# Point mutations in a minibinder against a Flavobacteriales MarR-type protein

Target, an HTH marR-type domain-containing protein from Flavobacteriales: MKKVQIHQNLGYLLTTATNALVTHMQRTILEQQIDVPFEQLRVLMFISNNEGVKQQDICTGLNKVKPGVSRLVDGLVKKKLVEQRSDKTDRRVKNLHITSKGVEVRNHFYPIGLGELKKIETHLGEKETEQLKNHLRKIKEIISNTENNNE

Starting binder, 94 residues: MTKKEMIEELKELAEEVKNSDDPEQDDFHEVMKKVYRLYKRNKKVITKDDLDYFLNAGHNAQDLDDDELKKALKELAEQILDTVNENDGDDDDD

Structure prediction before any mutation:
Amino acid sequence: MKKVQIHQNLGYLLTTATNALVTHMQRTILEQQIDVPFEQLRVLMFISNNEGVKQQDICTGLNKVKPGVSRLVDGLVKKKLVEQRSDKTDRRVKNLHITSKGVEVRNHFYPIGLGELKKIETHLGEKETEQLKNHLRKIKEIISNTENNNE
Amino acid sequence: MTKKEMIEELKELAEEVKNSDDPEQDDFHEVMKKVYRLYKRNKKVITKDDLDYFLNAGHNAQDLDDDELKKALKELAEQILDTVNENDGDDDDD
């Protein structure tokens, strides 16, 4: 007897669609011969949009754990795409800044990544894409409201 | 570069990661560049399913702690070697 369609539930669909997208972006990076791993590019983009952030802010913003973020930042610093500067109020705190070389990498990757997302959106259709985005935002709101009501 | 040279280059890098005391994700990224190149050249040695598995597993490993990451990267390198050896290893098909 075949299993009844567990592949149709929302959690399974969200997970598998996300995995497909991430794997696709990784293939794109390899095809374009970009020397920076995908997760380092995600952190680079975050730093670029939030100059001076600390590693803790990256953990929160990208929902990642400290050891993983520390390795990603170290890789970016080693490639001179990001630099650390001492915080003016606490010298043990390091603020992260994108370098000029990092800006070049960002400018190379960003349109490629956006272009791949645009291809998906084009196949879905503009109206359907906006509906999907709204539903994804609503899912986050529903979960947040449930947690707040139970506190 | 020939298929055989690509395979040997990939094997060399994957062996370095497998045997490394401190493999990093950048080291693994270099291996994946060779995996992708070989995949584009010959989809029988590295299939699309193989490529996607290695990419996904490497991505998921990034959130592991340092000791688990090292183990995961070494295991993935070994799996890449096994895949290449099995699919190229009709031996004298090379």
């Amino acid at each position: 007897m075949k299993k009844v369609q567990i592949h149709q539930n929302l959690g399974y669909l969200l997970t598998t669609a996300t995995n497909a997208l991430v794997t696709h972006m990784q293939r794109t990076i390899l095809e374009q011969q970009i020397d920076v791993p995908f997760e380092q590019l995600r952190v680079l983009m975050f730093i670029s949009n939030n100059e001076g952030v600390k590693q803790q802010d990256i953990c929160t913003g990208l929902n990642k754990v400290k050891p993983g973020v520390s390795r990603l930042v170290d890789g970016l610093v080693k490639k001179k795409l990001v630099e650390q500067r001492s915080d003016k109020t606490d010298r043990r705190v390091k603020n992260l800044h994108i370098t000029s070389k990092g800006v070049e990498v960002r400018n190379h990757f960003y349109p490629i990544g956006l272009g791949e997302l645009k291809k998906i959106e084009t196949h879905l259709g503009e109206k359907e894409t906006e509906q999907l985005k709204n539903h994804l935002r609503k899912i986050k709101e529903i979960i947040s409201n449930t947690e707040n009501n139970n506190e | 570069m020939t298929k055989k040279e690509m395979i040997e280059e990939l094997k060399e890098l994957a062996e370095e990661v497998k045997n490394s005391d401190d493999p990093e994700q950048d080291d693994f990224h270099e291996v994946m560049k060779k995996v992708y190149r070989l995949y584009k050249r010959n989809k029988k040695v590295i299939t699309k399913d193989d490529l996607d598995y290695f990419l996904n597993a490497g991505h998921n490993a990034q959130d592991l702690d340092d000791d688990e990451l090292k183990k995961a990267l070494k295991e993935l390198a070994e799996q890449i070697l096994d895949t290449v050896n099995e699919n190229d290893g009709d031996d004298d098909d090379d």

The site combined a helical stretch of the target (V22 to E31), the following loop (I34 to P37), the next helix (F38 to Q40) and a region from K64 to K79. The binder faced it mainly with helices 2 and 3 and the start of helix 4.

All structures were computed, and every statement about binding rests on a prediction rather than a measurement. Each trial placed one mutation in the working design, the best sequence up to that point; a mutation was carried forward only where stated.

## 1. E24→Q

Binder loop residue E24, which formed a salt bridge with target K78, became its neutral amide counterpart. The modelled interaction was essentially unchanged. Q24 made no steady contact, suggesting that this charge pair contributed little.

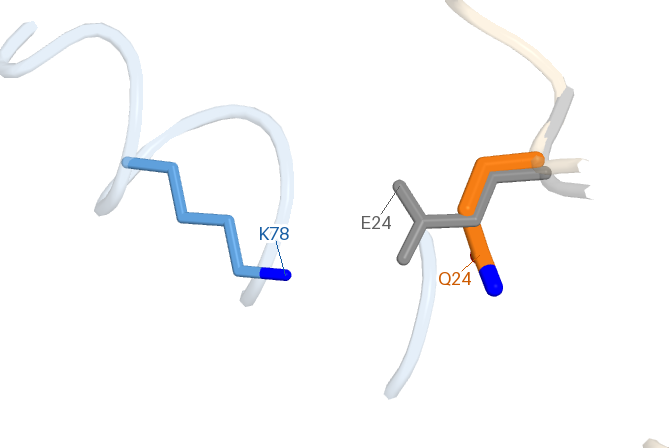
E24→Q beside target K78, with the old side chain gray, the new one orange and target residues blue. The close-ups each come from a single predicted structure, whose polar contacts are dashed; some don't hold up in repeat predictions, and the text doesn't count them.

## 2. G58→A

A methyl group was added at binder G58, a helix 3 position without steady target contacts. This made no appreciable difference to the modelled interaction. Alanine generally suits helices better than glycine, but it did not engage the target either.

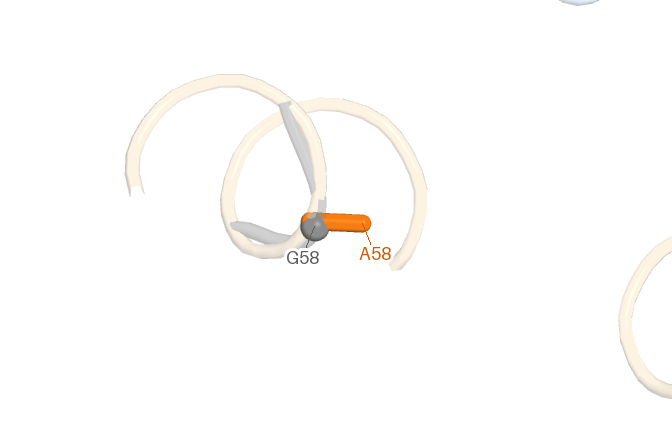
G58→A, with no target residue near enough to be drawn.

## 3. L51→K

L51, in binder helix 3, lay against target R27 and was replaced by lysine. The modelled interaction became much weaker, and the binder could no longer be placed with confidence. A positive charge beside the arginine probably introduced repulsion.

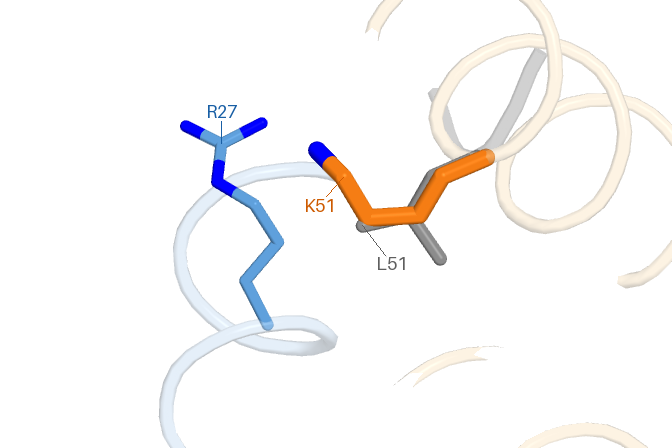
L51→K beside target R27.

## 4. K48→W

Tryptophan replaced binder K48, a helix 3 residue whose positive charge sat near target R27. A far weaker modelled interaction resulted, with no reliable binding arrangement. Removing a like charge might have been expected to help; the bulky ring may have fitted poorly, but no contacts were available to confirm this.

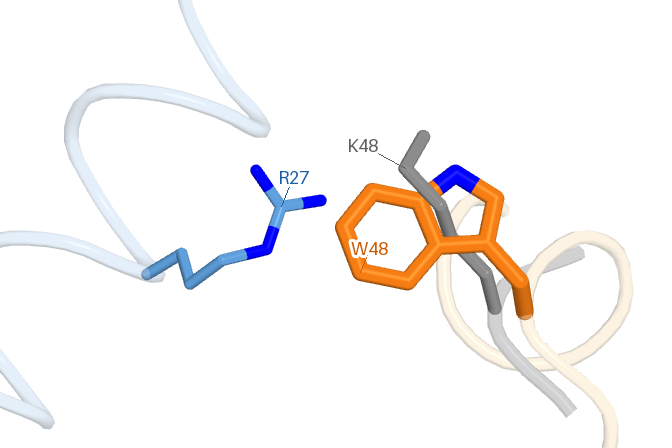
K48→W beside target R27.

## 5. L64→I

Binder L64, in the loop between helices 3 and 4, had a backbone hydrogen bond with target R71. With isoleucine there, the modelled interaction weakened. The bond persisted, so the contacts did not explain the result, although branching close to the backbone may have strained the loop.

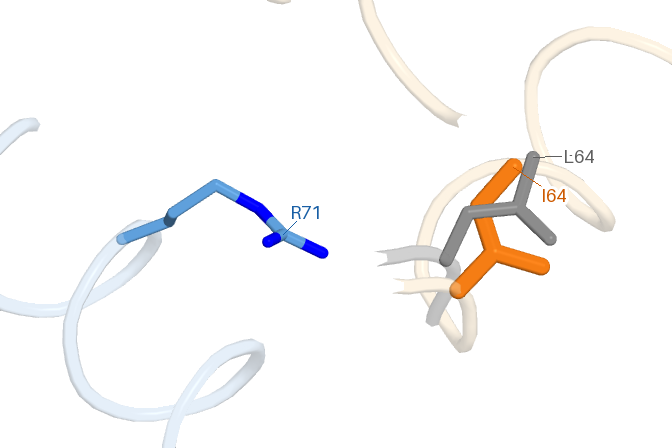
L64→I beside target R71.

## 6. L69→F

L69, in binder helix 4, packed against target R71 and was enlarged to phenylalanine. The modelled interaction grew much stronger, and the mutant became the working design.

F69 still lay against R71, where an aromatic face can offer broad packing and cation–π attraction. Elsewhere, binder Q25 gained packing against target P37 and hydrogen bonds to target E39 and Q40, while binder Q62 lost its packing against E39. The benefit may therefore have come partly from a reseating of the binder.

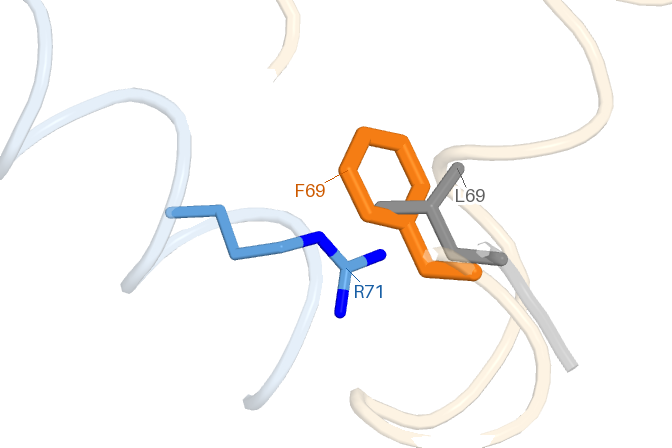
L69→F beside target R71.

## 7. D66→L

Leucine was substituted for binder D66, the helix 4 salt-bridge partner of target R71. The modelled interaction weakened sharply. L66 packed against R71, but the salt bridge was gone, as was a hydrogen bond from binder Q62 to the same arginine. Nonpolar contact apparently could not replace this polar network.

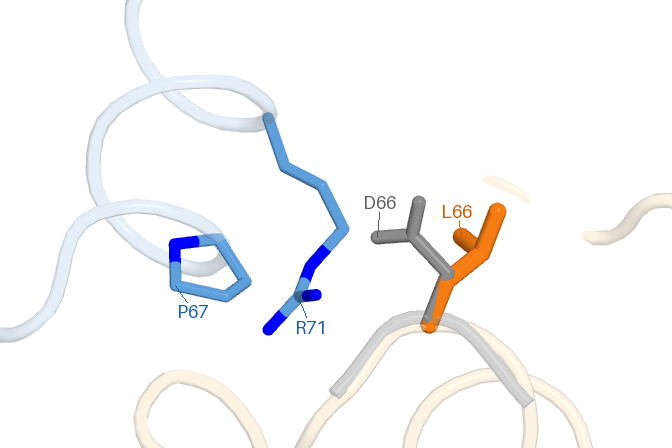
D66→L with target P67 and R71.

## 8. Q62→F

Q62, in binder helix 3, hydrogen-bonded to target R71 through both side chain and backbone, and rested against target L72. Phenylalanine at this position left the modelled interaction much weaker.

F62 kept the backbone bond and packed against target E39 and L72, but could not make the side-chain bond. Binder Q25 also shifted, leaving target P37 and E39 and gaining contacts with target Q40 and the R71 backbone. The ring probably both removed a useful polar partner and disturbed the surrounding fit.

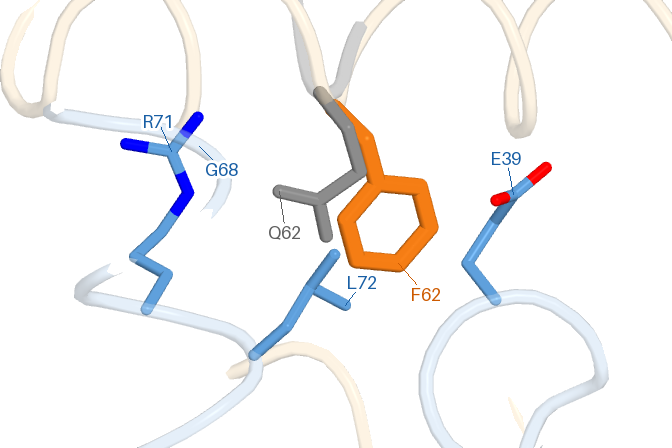
Q62→F with target E39, G68, R71 and L72.

## 9. D65→Y

Binder loop residue D65, which only grazed target P67 and R71, was changed to tyrosine. The outcome was a weaker modelled interaction. Y65 packed against P67, and binder L55 and Q62 gained packing against target T23 and E39, respectively. However, Q62 again lost its side-chain bond to R71, which may have outweighed these additions.

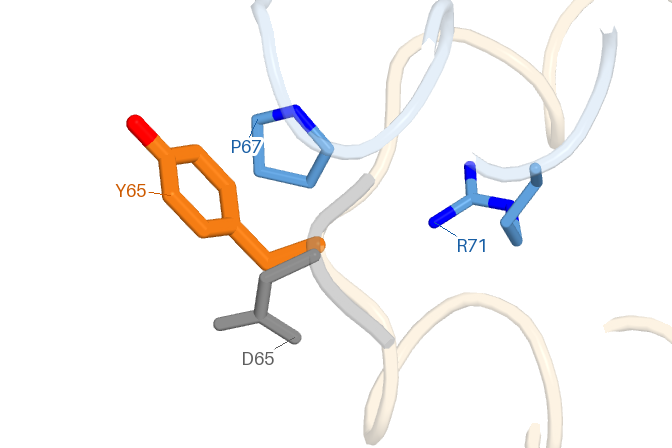
D65→Y with target P67 and R71.

## 10. R37→K

R37, in binder helix 2, made only marginal contact with target Q33 and was exchanged for lysine. The modelled interaction held steady. K37 had no lasting target contact, and the salt bridge between binder K40 and target E31 disappeared without evident cost.

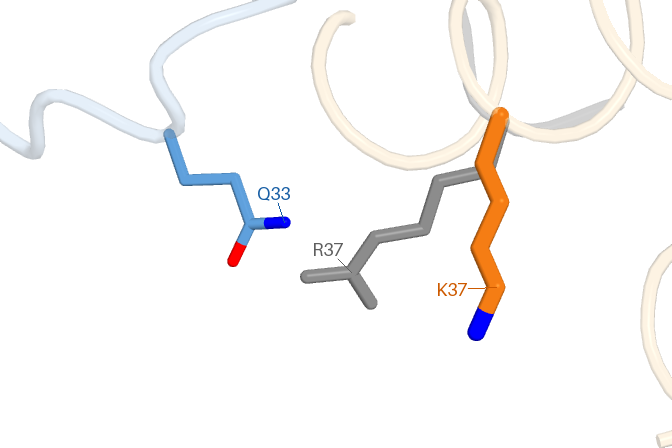
R37→K beside target Q33.

## 11. K40→E

The charge of binder K40, paired with target E31 from helix 2, was reversed. The modelled interaction stayed about as strong as before. E40 did not engage the target, and binder Y36 lost its hydrogen bond to E31. Both polar links thus appeared dispensable.

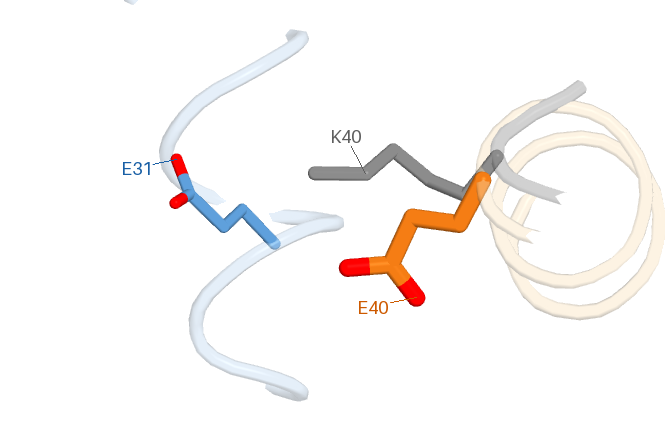
K40→E beside target E31.

## 12. H29→F

H29, in binder helix 2, hydrogen-bonded to the backbone of target I34 and lay along target D35, V36 and P37. Replacing it with phenylalanine strengthened the modelled interaction, and the mutation joined L69→F in the working design.

F29 gave up the hydrogen bond but kept the loop packing and also reached target I29 and L30. Binder M32 lost contact with L30, while binder L55 regained target T23. This largely hydrophobic patch seemed to suit a nonpolar ring better than a polar one.

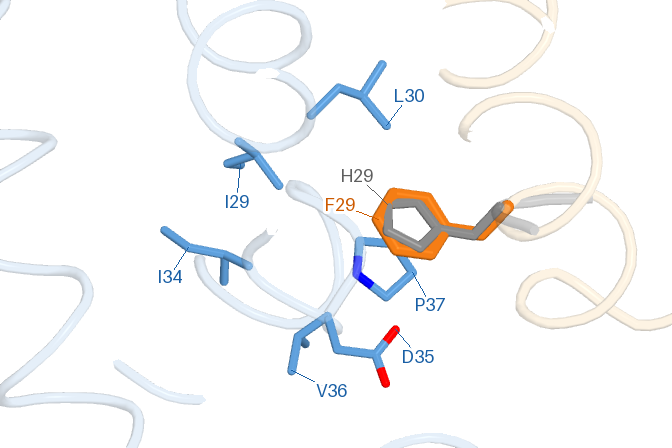
H29→F with target I29, L30, I34, D35, V36 and P37.

## 13. D26→Y

Tyrosine replaced binder D26, a helix 2 residue that hydrogen-bonded to target Q40 and formed a salt bridge with target K79. The modelled interaction became far weaker.

Y26 found no steady partner. Binder D27 took over the pairing with K79, but binder E24 lost target K78, and binder Q25 lost its packing on target P37 and its bond to E39. The short acidic side chain had probably anchored this end of the helix.

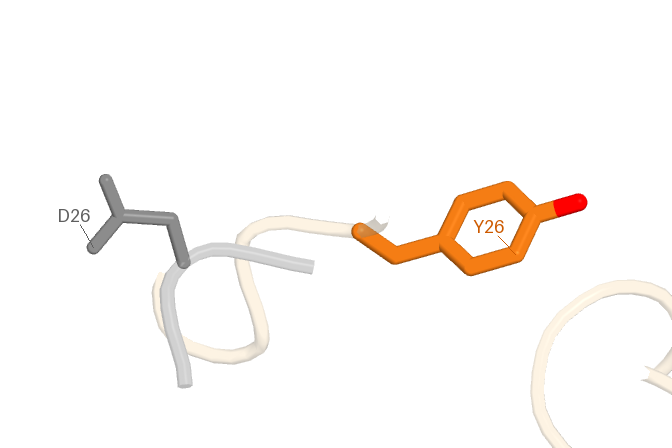
D26→Y, with the old binder superimposed on the new pose and no target residue near enough to be drawn.

## 14. Y36→R

Binder Y36, in helix 2, covered target L30 and E31 and hydrogen-bonded to the latter. Arginine in its place weakened the modelled interaction. R36 retained contact with L30 but formed no salt bridge with E31, and binder K40 lost its own. Since the polar links to E31 had been dispensable in trial 11, lost aromatic packing was the likelier cause.

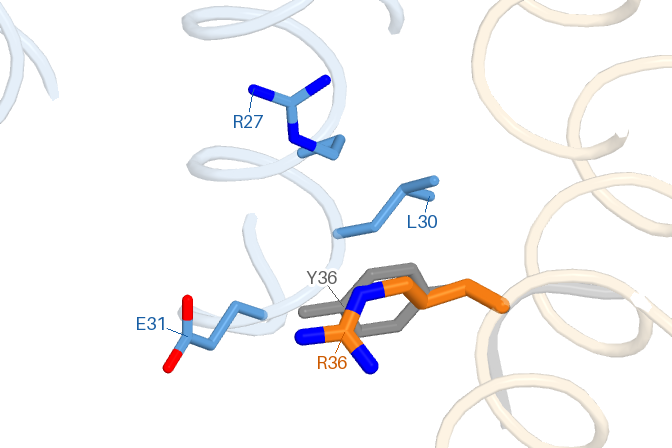
Y36→R with target R27, L30 and E31.

## 15. L51→V

Binder L51, packed against target R27, was shortened to valine. There was no clear change in the modelled interaction. V51 scarcely reached R27, but binder Y36 now packed against that arginine, and binder L55 exchanged contact with target T23 for L30. Together with trial 3, this suggested that position 51 tolerated a smaller nonpolar group far better than a positive charge.

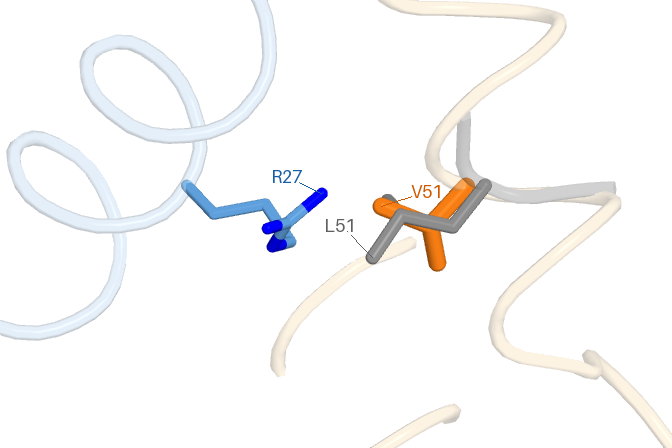
L51→V beside target R27.

## 16. D66→Y

Binder D66, salt-bridged to target R71, was changed to tyrosine. The modelled interaction was weaker. Y66 packed against target P67 and R71 and hydrogen-bonded to target S70, while binder Q25 added packing against target Q40. These contacts may have partly offset the lost salt bridge, but neither tyrosine nor leucine matched aspartate.

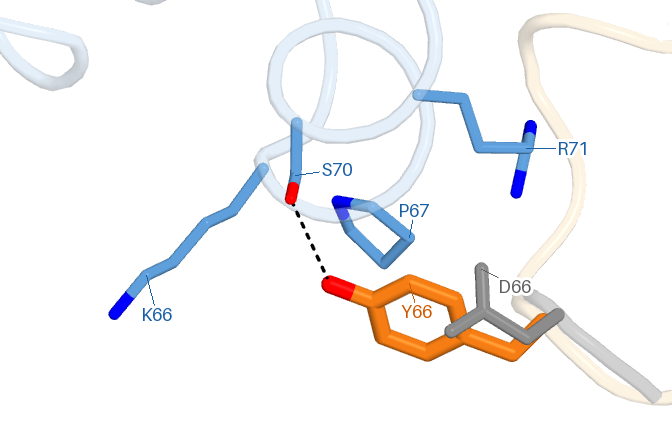
D66→Y with target K66, P67, S70 and R71.

## 17. A61→V

Valine replaced binder A61, a helix 3 residue at the fringe of target R71. This weakened the modelled interaction. V61 remained just as marginal, yet binder H59 lost its packing against target F38, and binder Y36 and K40 lost their polar links to target E31. The branched side chain may have perturbed the helix and shifted the interface indirectly.

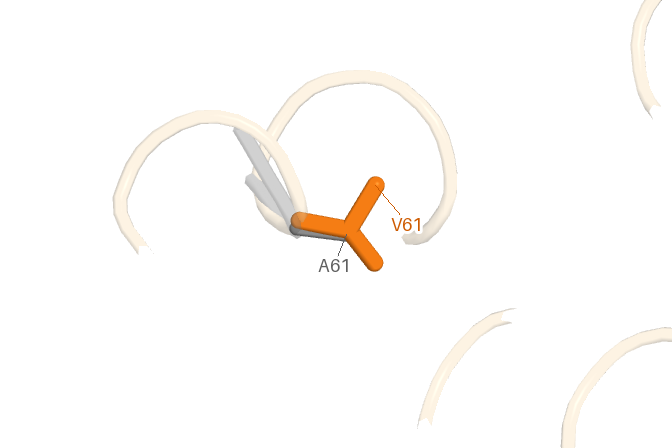
A61→V, with no target residue near enough to be drawn.

## Final design and target preferences

The best design carried L69→F and H29→F. Its interface was confidently predicted, and its modelled interaction was much stronger than that of the starting binder.

Final sequence: MTKKEMIEELKELAEEVKNSDDPEQDDFFEVMKKVYRLYKRNKKVITKDDLDYFLNAGHNAQDLDDDEFKKALKELAEQILDTVNENDGDDDDD

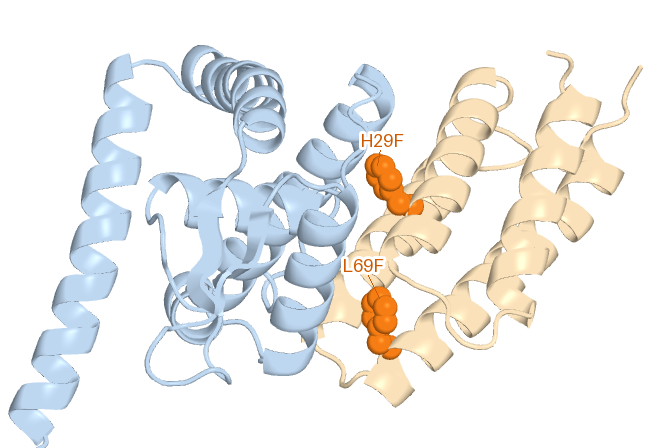
The final complex, with the target pale blue, the binder pale orange and the mutated side chains as orange spheres.

The predictions favored surrounding target R71 with complementary binder groups: an aromatic ring at 69, an acid at 66 and a hydrogen-bonding glutamine at 62, with leucine preferred to isoleucine at 64. They also favored phenylalanine at binder position 29 against the hydrophobic patch from target I29 to P37, tyrosine at 36 over target L30 and E31, and aspartate at 26 facing target Q40 and K79. Binder position 51 accepted leucine or valine. Binder Q25, K33, D52, L55, H59 and D63 also made contacts but were not varied, while the salt bridges from binder E24 and K40 appeared optional.

The predictions disfavored lysine at binder position 51 beside target R27, large rings at 26, 48, 62 and 65, valine at 61 and loss of the acid at 66. Aromatic substitutions helped where they extended or reinforced existing packing, but not where they displaced the polar anchors to target R71, Q40 and K79.